Mutating a nanobody against a CBS domain protein

The target is a CBS domain-containing protein from Nitrososphaerota, a group of archaea, and the sequence shown may be just one domain of it.

Target sequence: MAAGVVRDIMTKQIVMIDHDKSALEAAGIMAEKGISSVFVVRNGDPVGIVSERDFIKKICAKELPIAQVKIGDIMSKILTTADPEMPIEVAVQRMVNHKIRRLPIMEDGKLVGIITVTDLARHLRTTLLLEGALSDFSNIDDVFTTMDQDDKH

The binder is a nanobody of 122 residues that starts as: EVQLVESGGGLVQPGGSLRLSCAASGFTISSATMSWVRQAPGKGLEWIGEISTDGSLRYNPSLKSLVTISRDNSKNTLYLQMNSLRAEDTATYYCTAIEFLGPGGGIYVYYWGQGTTVTVSS

This is the structural model for those sequences.
């Protein structure tokens, strides 16, 4: 597989929300921005991540009133990170080993990005297109365009 | 959707000058704190400076005499002017932004650009 580093594929838009804001406020921003996770901060420091899955598991399935739930109470603590110069395949292995779908990317104590399963899928799509440069590009592109319409924005 | 695209990097001789641009799309730069950060090969991130929403400028004291940050709100573009460049200024230069969402300041988006490489060769 072609060599590349995390910085090449990571998502660089990082939505942060203070830990004492409500889960309703977080859900509103996630819907408005079309994103599936937000970082939770405490005193300016990233301390956790909340995903759509957390809303389902920790709020909806428990029938809790979302406006009364603090986002910090449903977050997953950040335990494993990577740096932007890490080879992509090493980052993937780290995500597999720690059973995480989202890997925060830190550089000099600052959060600079995130890698998601979607980022990895897009990287694979690009690699397949490059490796098949002499093949029927339009057919491959049509398949990926159909998949992207479901994940657009 | 939101993008920060740096340009203007390249190879320059010591003592030269260079102006980097950061074109923003998907948000209005006058509503964000815009910053420049650089990373020399094998080294950590170094904050260069920022321009706040009200136009206030702050600089890393060690770089203040060598750089000037400005913006053109009509072009939604941030600039970094660098003068008297030295080999130690060889780095990848990043544009960053903090956009605040709503009142109170507890919800914000932090954006990073792709970077542009400046090489100062002797």
């Amino acid at each position: 597989m072609a060599a590349g580093v995390v910085r090449d594929i990571m998502t660089k838009q990082i939505v942060m929300i203070d830990h004492d804001k409500s889960a309703l406020e977080a859900a509103g921003i996630m819907a408005e921005k079309g994103i599936s996770s937000v970082f939770v901060v405490r005193n300016g420091d990233p301390v956790g991540i909340v995903s759509e899955r957390d809303f389902i598991k920790k709020i909806c399935a428990k029938e809790l009133p979302i406006a009364q739930v603090k986002i910090g109470d449903i977050m997953s603590k950040i335990l494993t990170t990577a740096d932007p110069e890490m080879p992509i395949e090493v980052a993937v292995q780290r995500m597999v080993n720690h059973k995480i779908r989202r890997l925060p990317i830190m550089e000099d104590g600052k959060l600079v990005g995130i890698i998601t399963v979607t980022d990895l899928a897009r990287h694979l799509r690009t690699t397949l297109l490059l490796e098949g440069a002499l093949s029927d590009f339009s057919n491959i592109d049509d398949v990926f365009t159909t998949m992207d319409q479901d994940d657009k924005h | 959707e939101v993008q920060l695209v740096e340009s203007g990097g390249g190879l320059v001789q010591p003592g030269g000058s260079l102006r980097l641009s950061c074109a923003a799309s998907g948000f209005t730069i006058s509503s964000a704190t815009m910053s420049w950060v650089r990373q020399a090969p094998g080294k950590g991130l170094e904050w260069i400076g920022e321009i706040s929403t009200d136009g206030s400028l702050r600089y890393n004291p060690s770089l203040k005499s060598l750089v000037t940050i400005s913006r053109d709100n009509s072009k939604n573009t941030l600039y970094l002017q660098m003068n008297s460049l030295r080999a130690e200024d060889t780095a990848t230069y990043y544009c960053t932004a903090i956009e605040f969402l709503g009142p109170g300041g507890g919800i914000y988006v932090y954006y990073w650009g792709q970077g542009t490489t400046v090489t100062v060769s002797s």

The site of interest on the target includes strand residues Q13 to D18, V41, E107 and K110 to V112, helix residues R7, E25, I29 and K33, and loop residues K12, K21 and D108. Numbering runs sequentially along each chain and follows no antibody scheme.

Every structure and effect described here is computed, not measured. Each step mutates the working design, meaning the best so far, and is compared with it. At first this is the starting nanobody, which cannot be placed reliably on the target, so its contacts are unknown.

How does the Y110D+Y111A variant, which replaces two tyrosines in the binder's CDR3 loop, bind compared with the working design? It is predicted to bind more weakly and is dropped. Its position on the target is also uncertain, so no contact explains the loss.

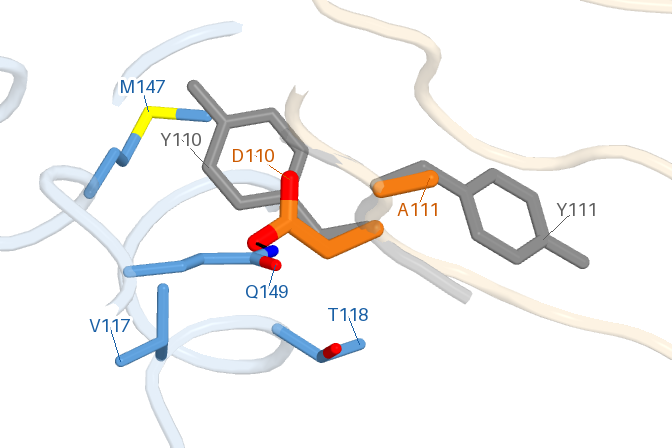
Y110D+Y111A is shown with the old binder laid onto the new pose, old side chains in gray, new ones in orange, and target V117, T118, M147 and Q149 in blue. In every panel, a dashed line is a polar contact in that particular model; some don't hold up in repeat predictions, and the text doesn't count them.

What would L101E, which puts an acid in place of a CDR3 leucine, be expected to do to binding strength? Probably weaken it, so the leucine stays. Losing a nonpolar side chain could be the cost, but there is no dependable pose to check this against.

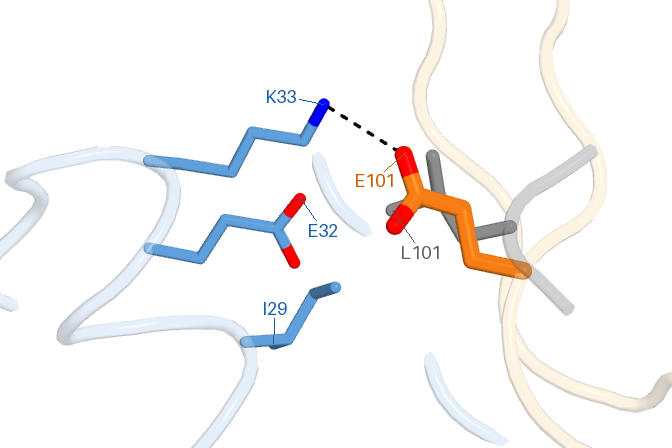
L101E is shown with target I29, E32 and K33.

What is the binding outcome of G106A+Y108T+Y110F, all in CDR3? A predicted reduction, and none is kept. With the variant's placement unresolved, the effects of the added methyl group, the lost ring and the lost hydroxyl cannot be separated.

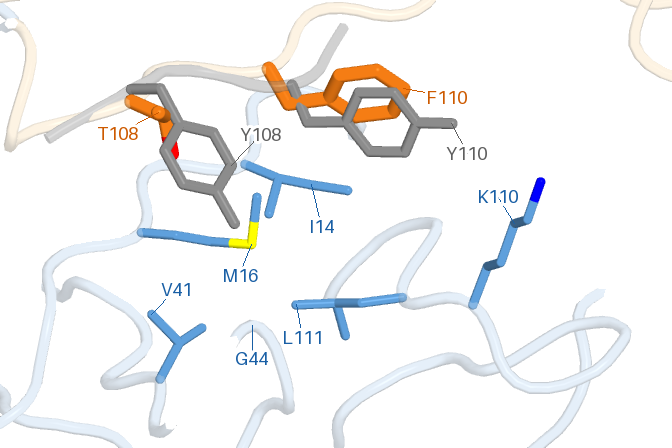
Y108T+Y110F is shown with target I14, M16, V41, G44, K110 and L111.

What is the expected affinity change for Y108V? A decrease, so the tyrosine remains. A small branched side chain seems a poor substitute for the ring, though the model is too uncertain to show why.

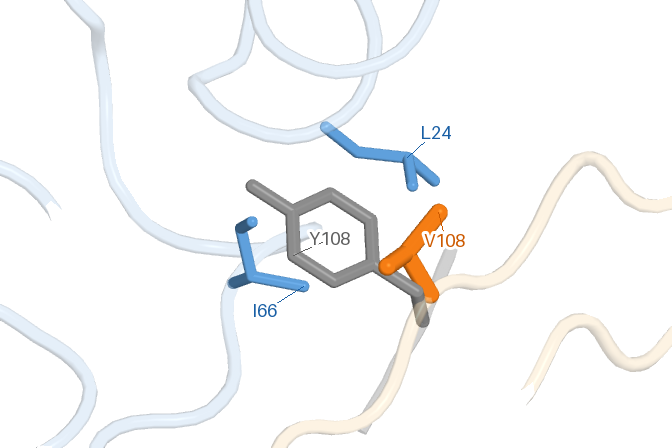
Y108V appears with target L24 and I66, the old binder overlaid on the new pose.

How would Y111D change the binder's engagement with the target? It weakens the modelled engagement and is set aside. Both attempts to remove this tyrosine have now lost ground, neither with contacts that can be trusted.

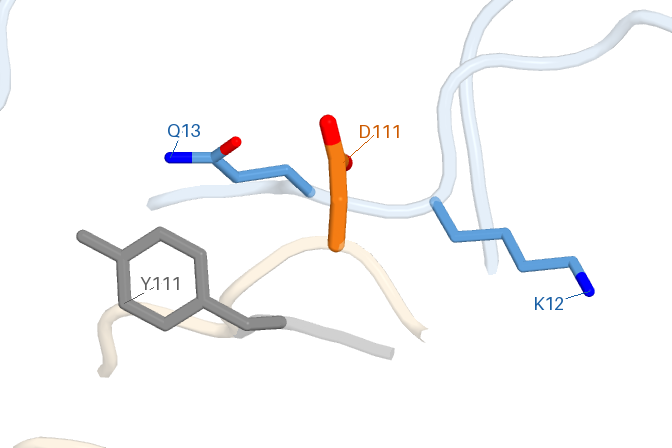
Y111D appears with target K12 and Q13, the old binder overlaid on the new pose.

How does the G105P variant, with proline in a glycine-rich stretch of CDR3, compare with the working design? It is computed to bind more weakly, so the glycine stays. Proline restricts the shapes a loop can take, but here that yields no settled binding position.

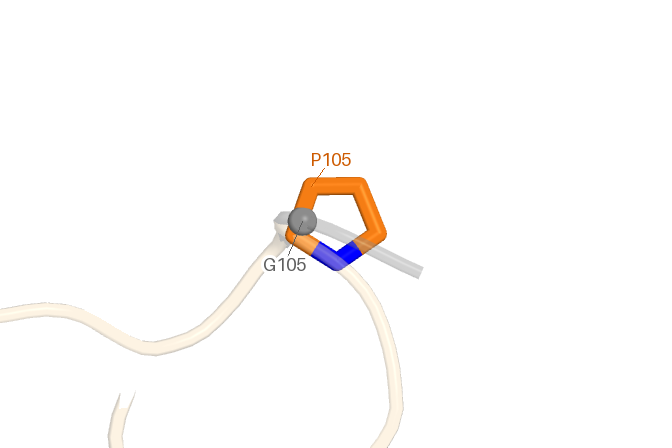
G105P is shown with no target residue near enough to draw.

What should we expect E99D+Y108R+Y111M to do to binding strength, if anything? Probably weaken it, and the set is discarded. It shortens an acid, adds a positive charge and removes two rings from CDR3, and the ambiguous structure singles out none of these.

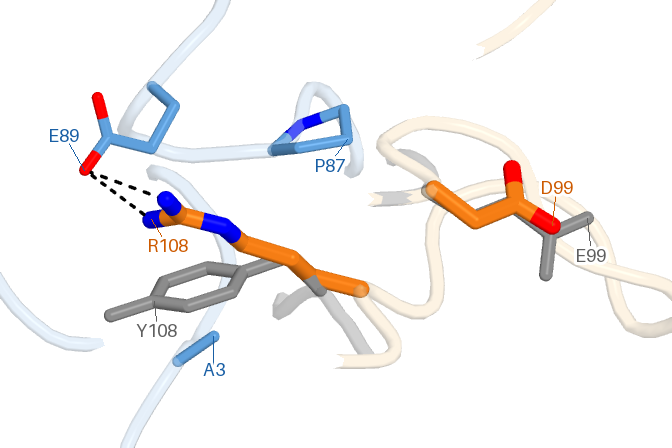
E99D+Y108R appears with target A3, P87 and E89, the old binder overlaid on the new pose.

What is the outcome for binding of I107L+Y108D+Y110G? A computed reduction, so the working design is unchanged. Trading two tyrosines for aspartate and glycine removes much surface that could be buried, although without a credible pose this reason is only a guess.

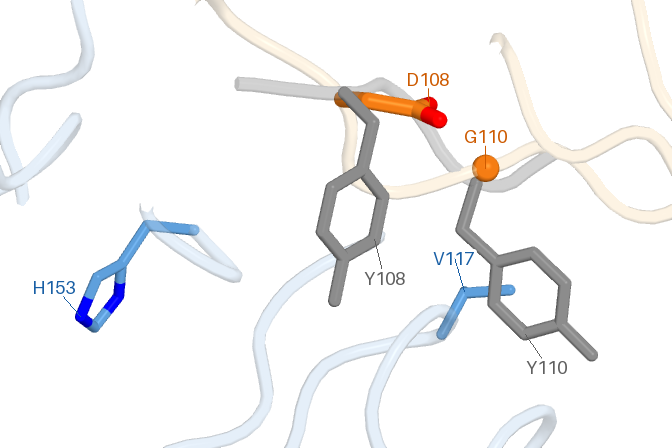
Y108D+Y110G appears with target V117 and H153, the old binder overlaid on the new pose.

What affinity change is expected for E99Y+Y108K, which makes CDR3 more positive? A decrease, and neither mutation is retained. The variant finds no clear place on the target, so the loss cannot be pinned on charge.

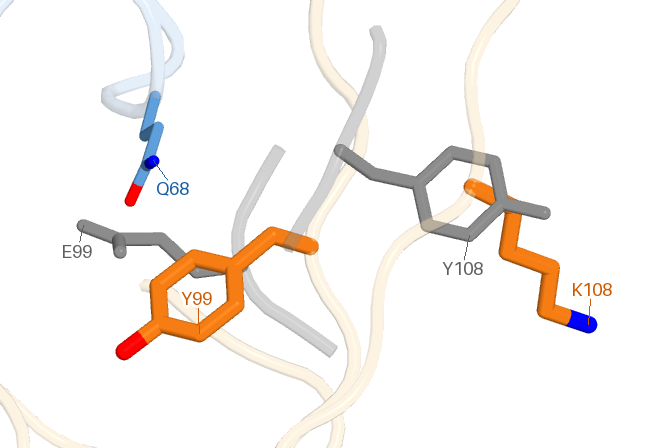
E99Y+Y108K appears with target Q68, the old binder overlaid on the new pose.

How would G106A on its own change engagement? It is predicted to weaken it, so G106 stays. The loop may need glycine's small size or backbone freedom here, though no reliable contacts confirm that.

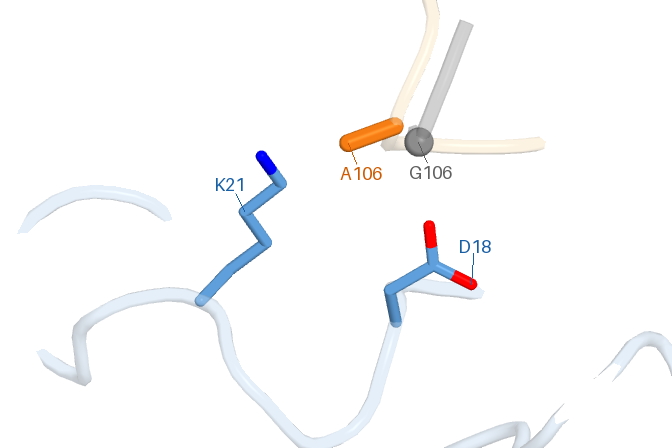
G106A is shown with target D18 and K21.

How does the I107E variant bind relative to the working design? More weakly, by prediction, and it is dropped. Its pose is doubtful, but one possibility is that this CDR3 position prefers a nonpolar side chain to a charge.

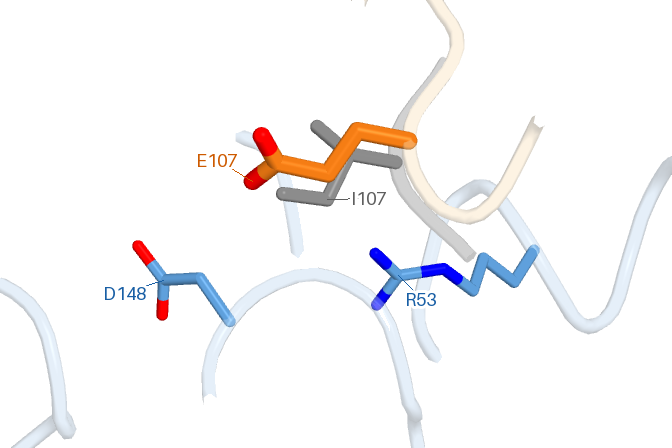
I107E appears with target R53 and D148, the old binder overlaid on the new pose.

What would I107V, which shortens the same side chain by one carbon, be expected to do to binding? Probably weaken it, so isoleucine is retained. The placement is again unclear, but the two results together suggest that size matters here as well as nonpolar character.

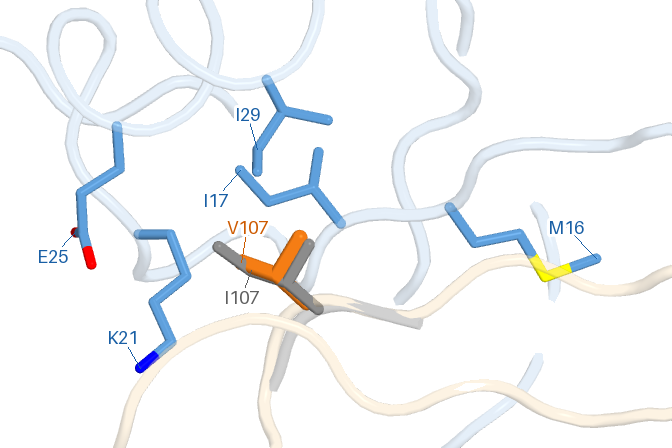
I107V is shown with target M16, I17, K21, E25 and I29.

What is the binding outcome of Y108S? A modelled reduction, with no trustworthy pose, and the mutation is left behind. Polar serine and nonpolar valine both fall short of tyrosine, which hints that its large ring is useful.

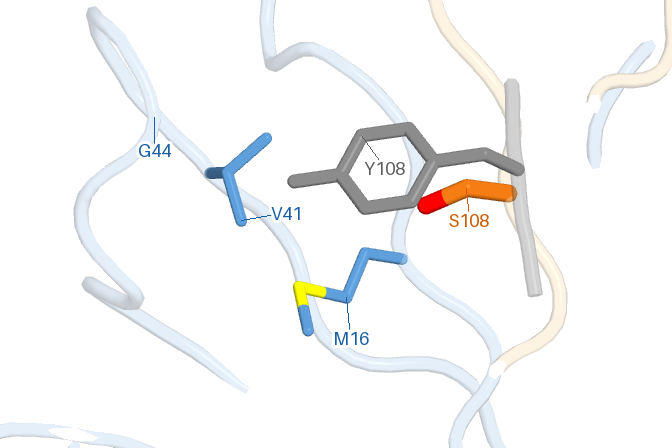
Y108S is shown with target M16, V41 and G44.

What is the expected affinity change for Y110L, at a CDR3 tyrosine whose contacts are unknown? A large increase, and this variant becomes the working design.

The nanobody now has a well-defined predicted pose. The backbone of binder L110 hydrogen bonds to that of target I14, while binder Y108 does the same with target M16 and also rests against it. This alternating pattern is typical of two strands pairing side by side. Since the new residue's bond uses only backbone atoms, leucine probably helps by fitting where the bulkier, rigid tyrosine does not, letting the strands close up.

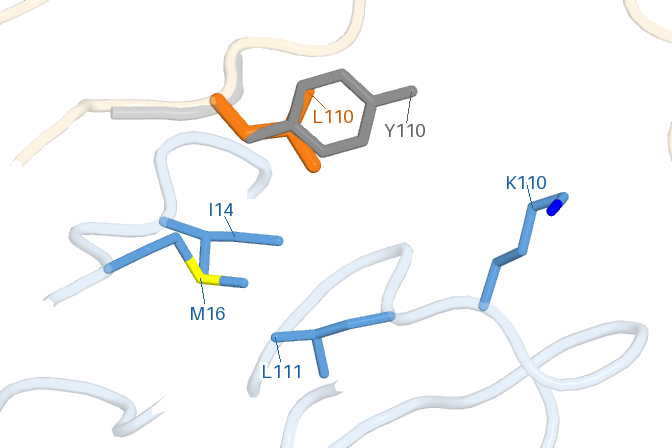
Y110L is shown with target I14, M16, K110 and L111.

Binder D54, in CDR2, has no lasting contact with the target, while binder Y111 lies against target Q13. How would D54S+Y111R change engagement? It strengthens the predicted engagement, and both mutations join the working design.

R111 still lies against Q13 and now hydrogen bonds to it, whereas S54 stays out of contact. Elsewhere, binder V2 comes to touch Q13, and binder V109 loses its contact with target V15. Arginine's long side chain and hydrogen bond donors suit a glutamine partner, making it the likelier contributor, but neither mutation is tested alone.

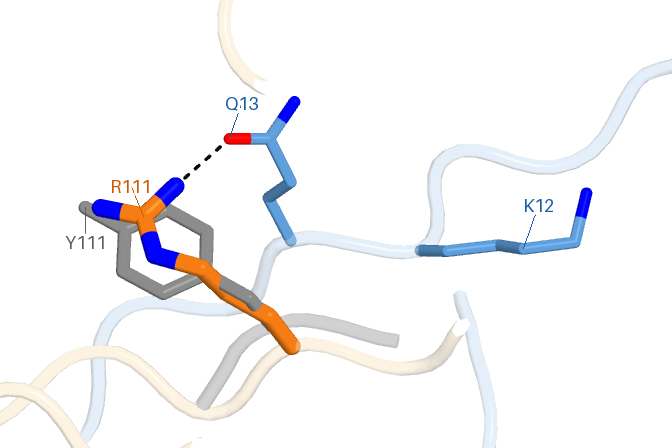
Y111R is shown with target K12 and Q13.

Binder T28 and I29 in CDR1 and G105 in CDR3 make no consistent contact with the target. How does the T28S+I29V+G105P variant compare with the working design? It is predicted to bind more tightly, and all three mutations are carried forward.

The new residues make no consistent contact either. Binder L110 now nestles against target L111, but the V2 contact and R111 hydrogen bond with target Q13 disappear, as does the packing of binder W112 against target K12. These shifts do not clearly explain the gain, which may come indirectly through loop shape. G105P alone is unfavorable in the starting nanobody, so either its effect depends on the surrounding sequence or the CDR1 mutations outweigh it.

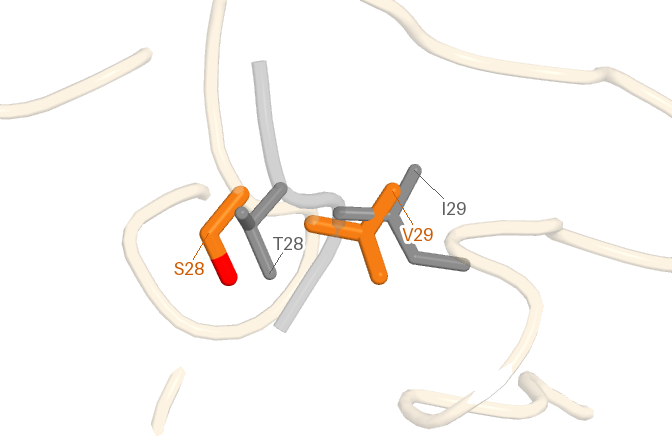
T28S+I29V is shown with no target residue near enough to draw.

Binder Y108 lies against target M16 and pairs with its backbone, and binder V109 touches target Q13. What would Y108I+V109Y be expected to do to binding strength? Probably weaken it greatly, so both are rejected. The nanobody no longer has a definite place on the target. Neighboring side chains in a strand point in opposite directions, so moving the ring along by one residue may leave a gap on one face and crowd the other. Either mutation could be responsible.

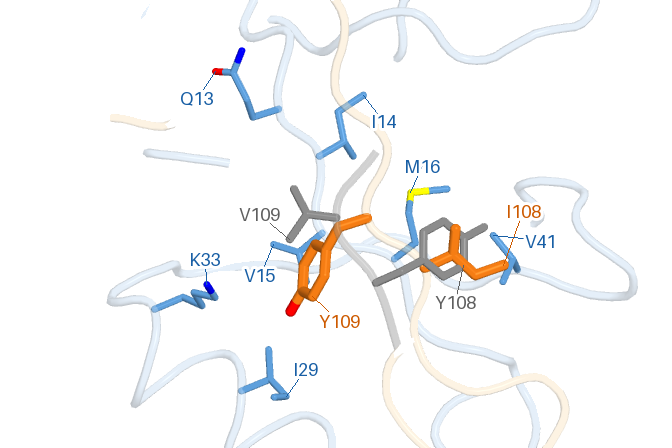
Y108I+V109Y is laid onto the earlier design's pose, with target Q13 to M16, I29, K33 and V41.

With Y108 still against target M16, binder L110 pairs with the backbone of target I14 and touches target L111. What is the binding outcome of Y108F+L110W? A large predicted reduction, and the working design stands. Once more the pose becomes unreliable. An oversized tryptophan at 110 would agree with the advantage of leucine over tyrosine there, but the loss of the Y108 hydroxyl may also count.

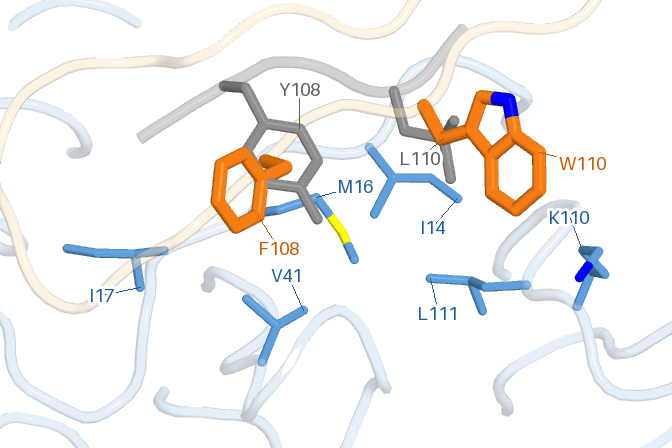
Y108F+L110W is laid onto the earlier design's pose, with target I14, M16, I17, V41, K110 and L111.

Which design is best overall? It carries T28S+I29V+D54S+G105P+Y110L+Y111R, has a confidently modelled interface, and is predicted to bind far better than the starting nanobody.

Its sequence is: EVQLVESGGGLVQPGGSLRLSCAASGFSVSSATMSWVRQAPGKGLEWIGEISTSGSLRYNPSLKSLVTISRDNSKNTLYLQMNSLRAEDTATYYCTAIEFLGPGPGIYVLRWGQGTTVTVSS

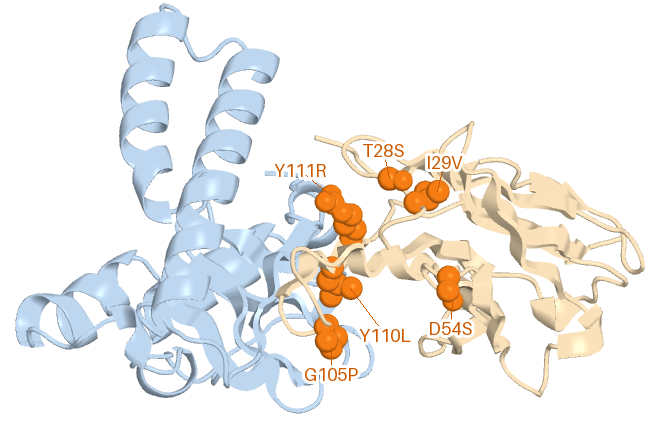
The whole final complex is shown with the target in pale blue, the binder in pale orange, and side chains that differ from the start as orange spheres.

What does this target want from a binder? The predictions favor a CDR3 that runs alongside the target's strand, with binder G106, Y108, L110 and the adjoining framework residue W112 bonding backbone to backbone with target D18, M16, I14 and K12, respectively. The framework extends this interface. Binder W112 also hydrogen bonds to the backbone of target L111 and touches V112, binder Q39 and Y94 hydrogen bond to target E107 and R7, and binder L45 sits against target E107, D108 and K110.

Among the binder's side chains, the clearest preference is for medium-sized, nonpolar leucine at 110. The predictions also favor tyrosine at 108 against target M16, isoleucine at 107 against target I17, K21 and I29, leucine at 101 against target K33, and glycine at 106, although the single mutations supporting these come from the unplaced starting nanobody. Binder Q3, V109 and R111 gather around target Q13, with arginine supported only as part of a pair of mutations.

The predictions argue against aromatic bulk at 110, small side chains at 108, shortening I107, moving the ring from 108 to 109, and acids at 101, 107 or 111. They favor side chains that appear to fit closely enough to pack while still letting the two backbones meet.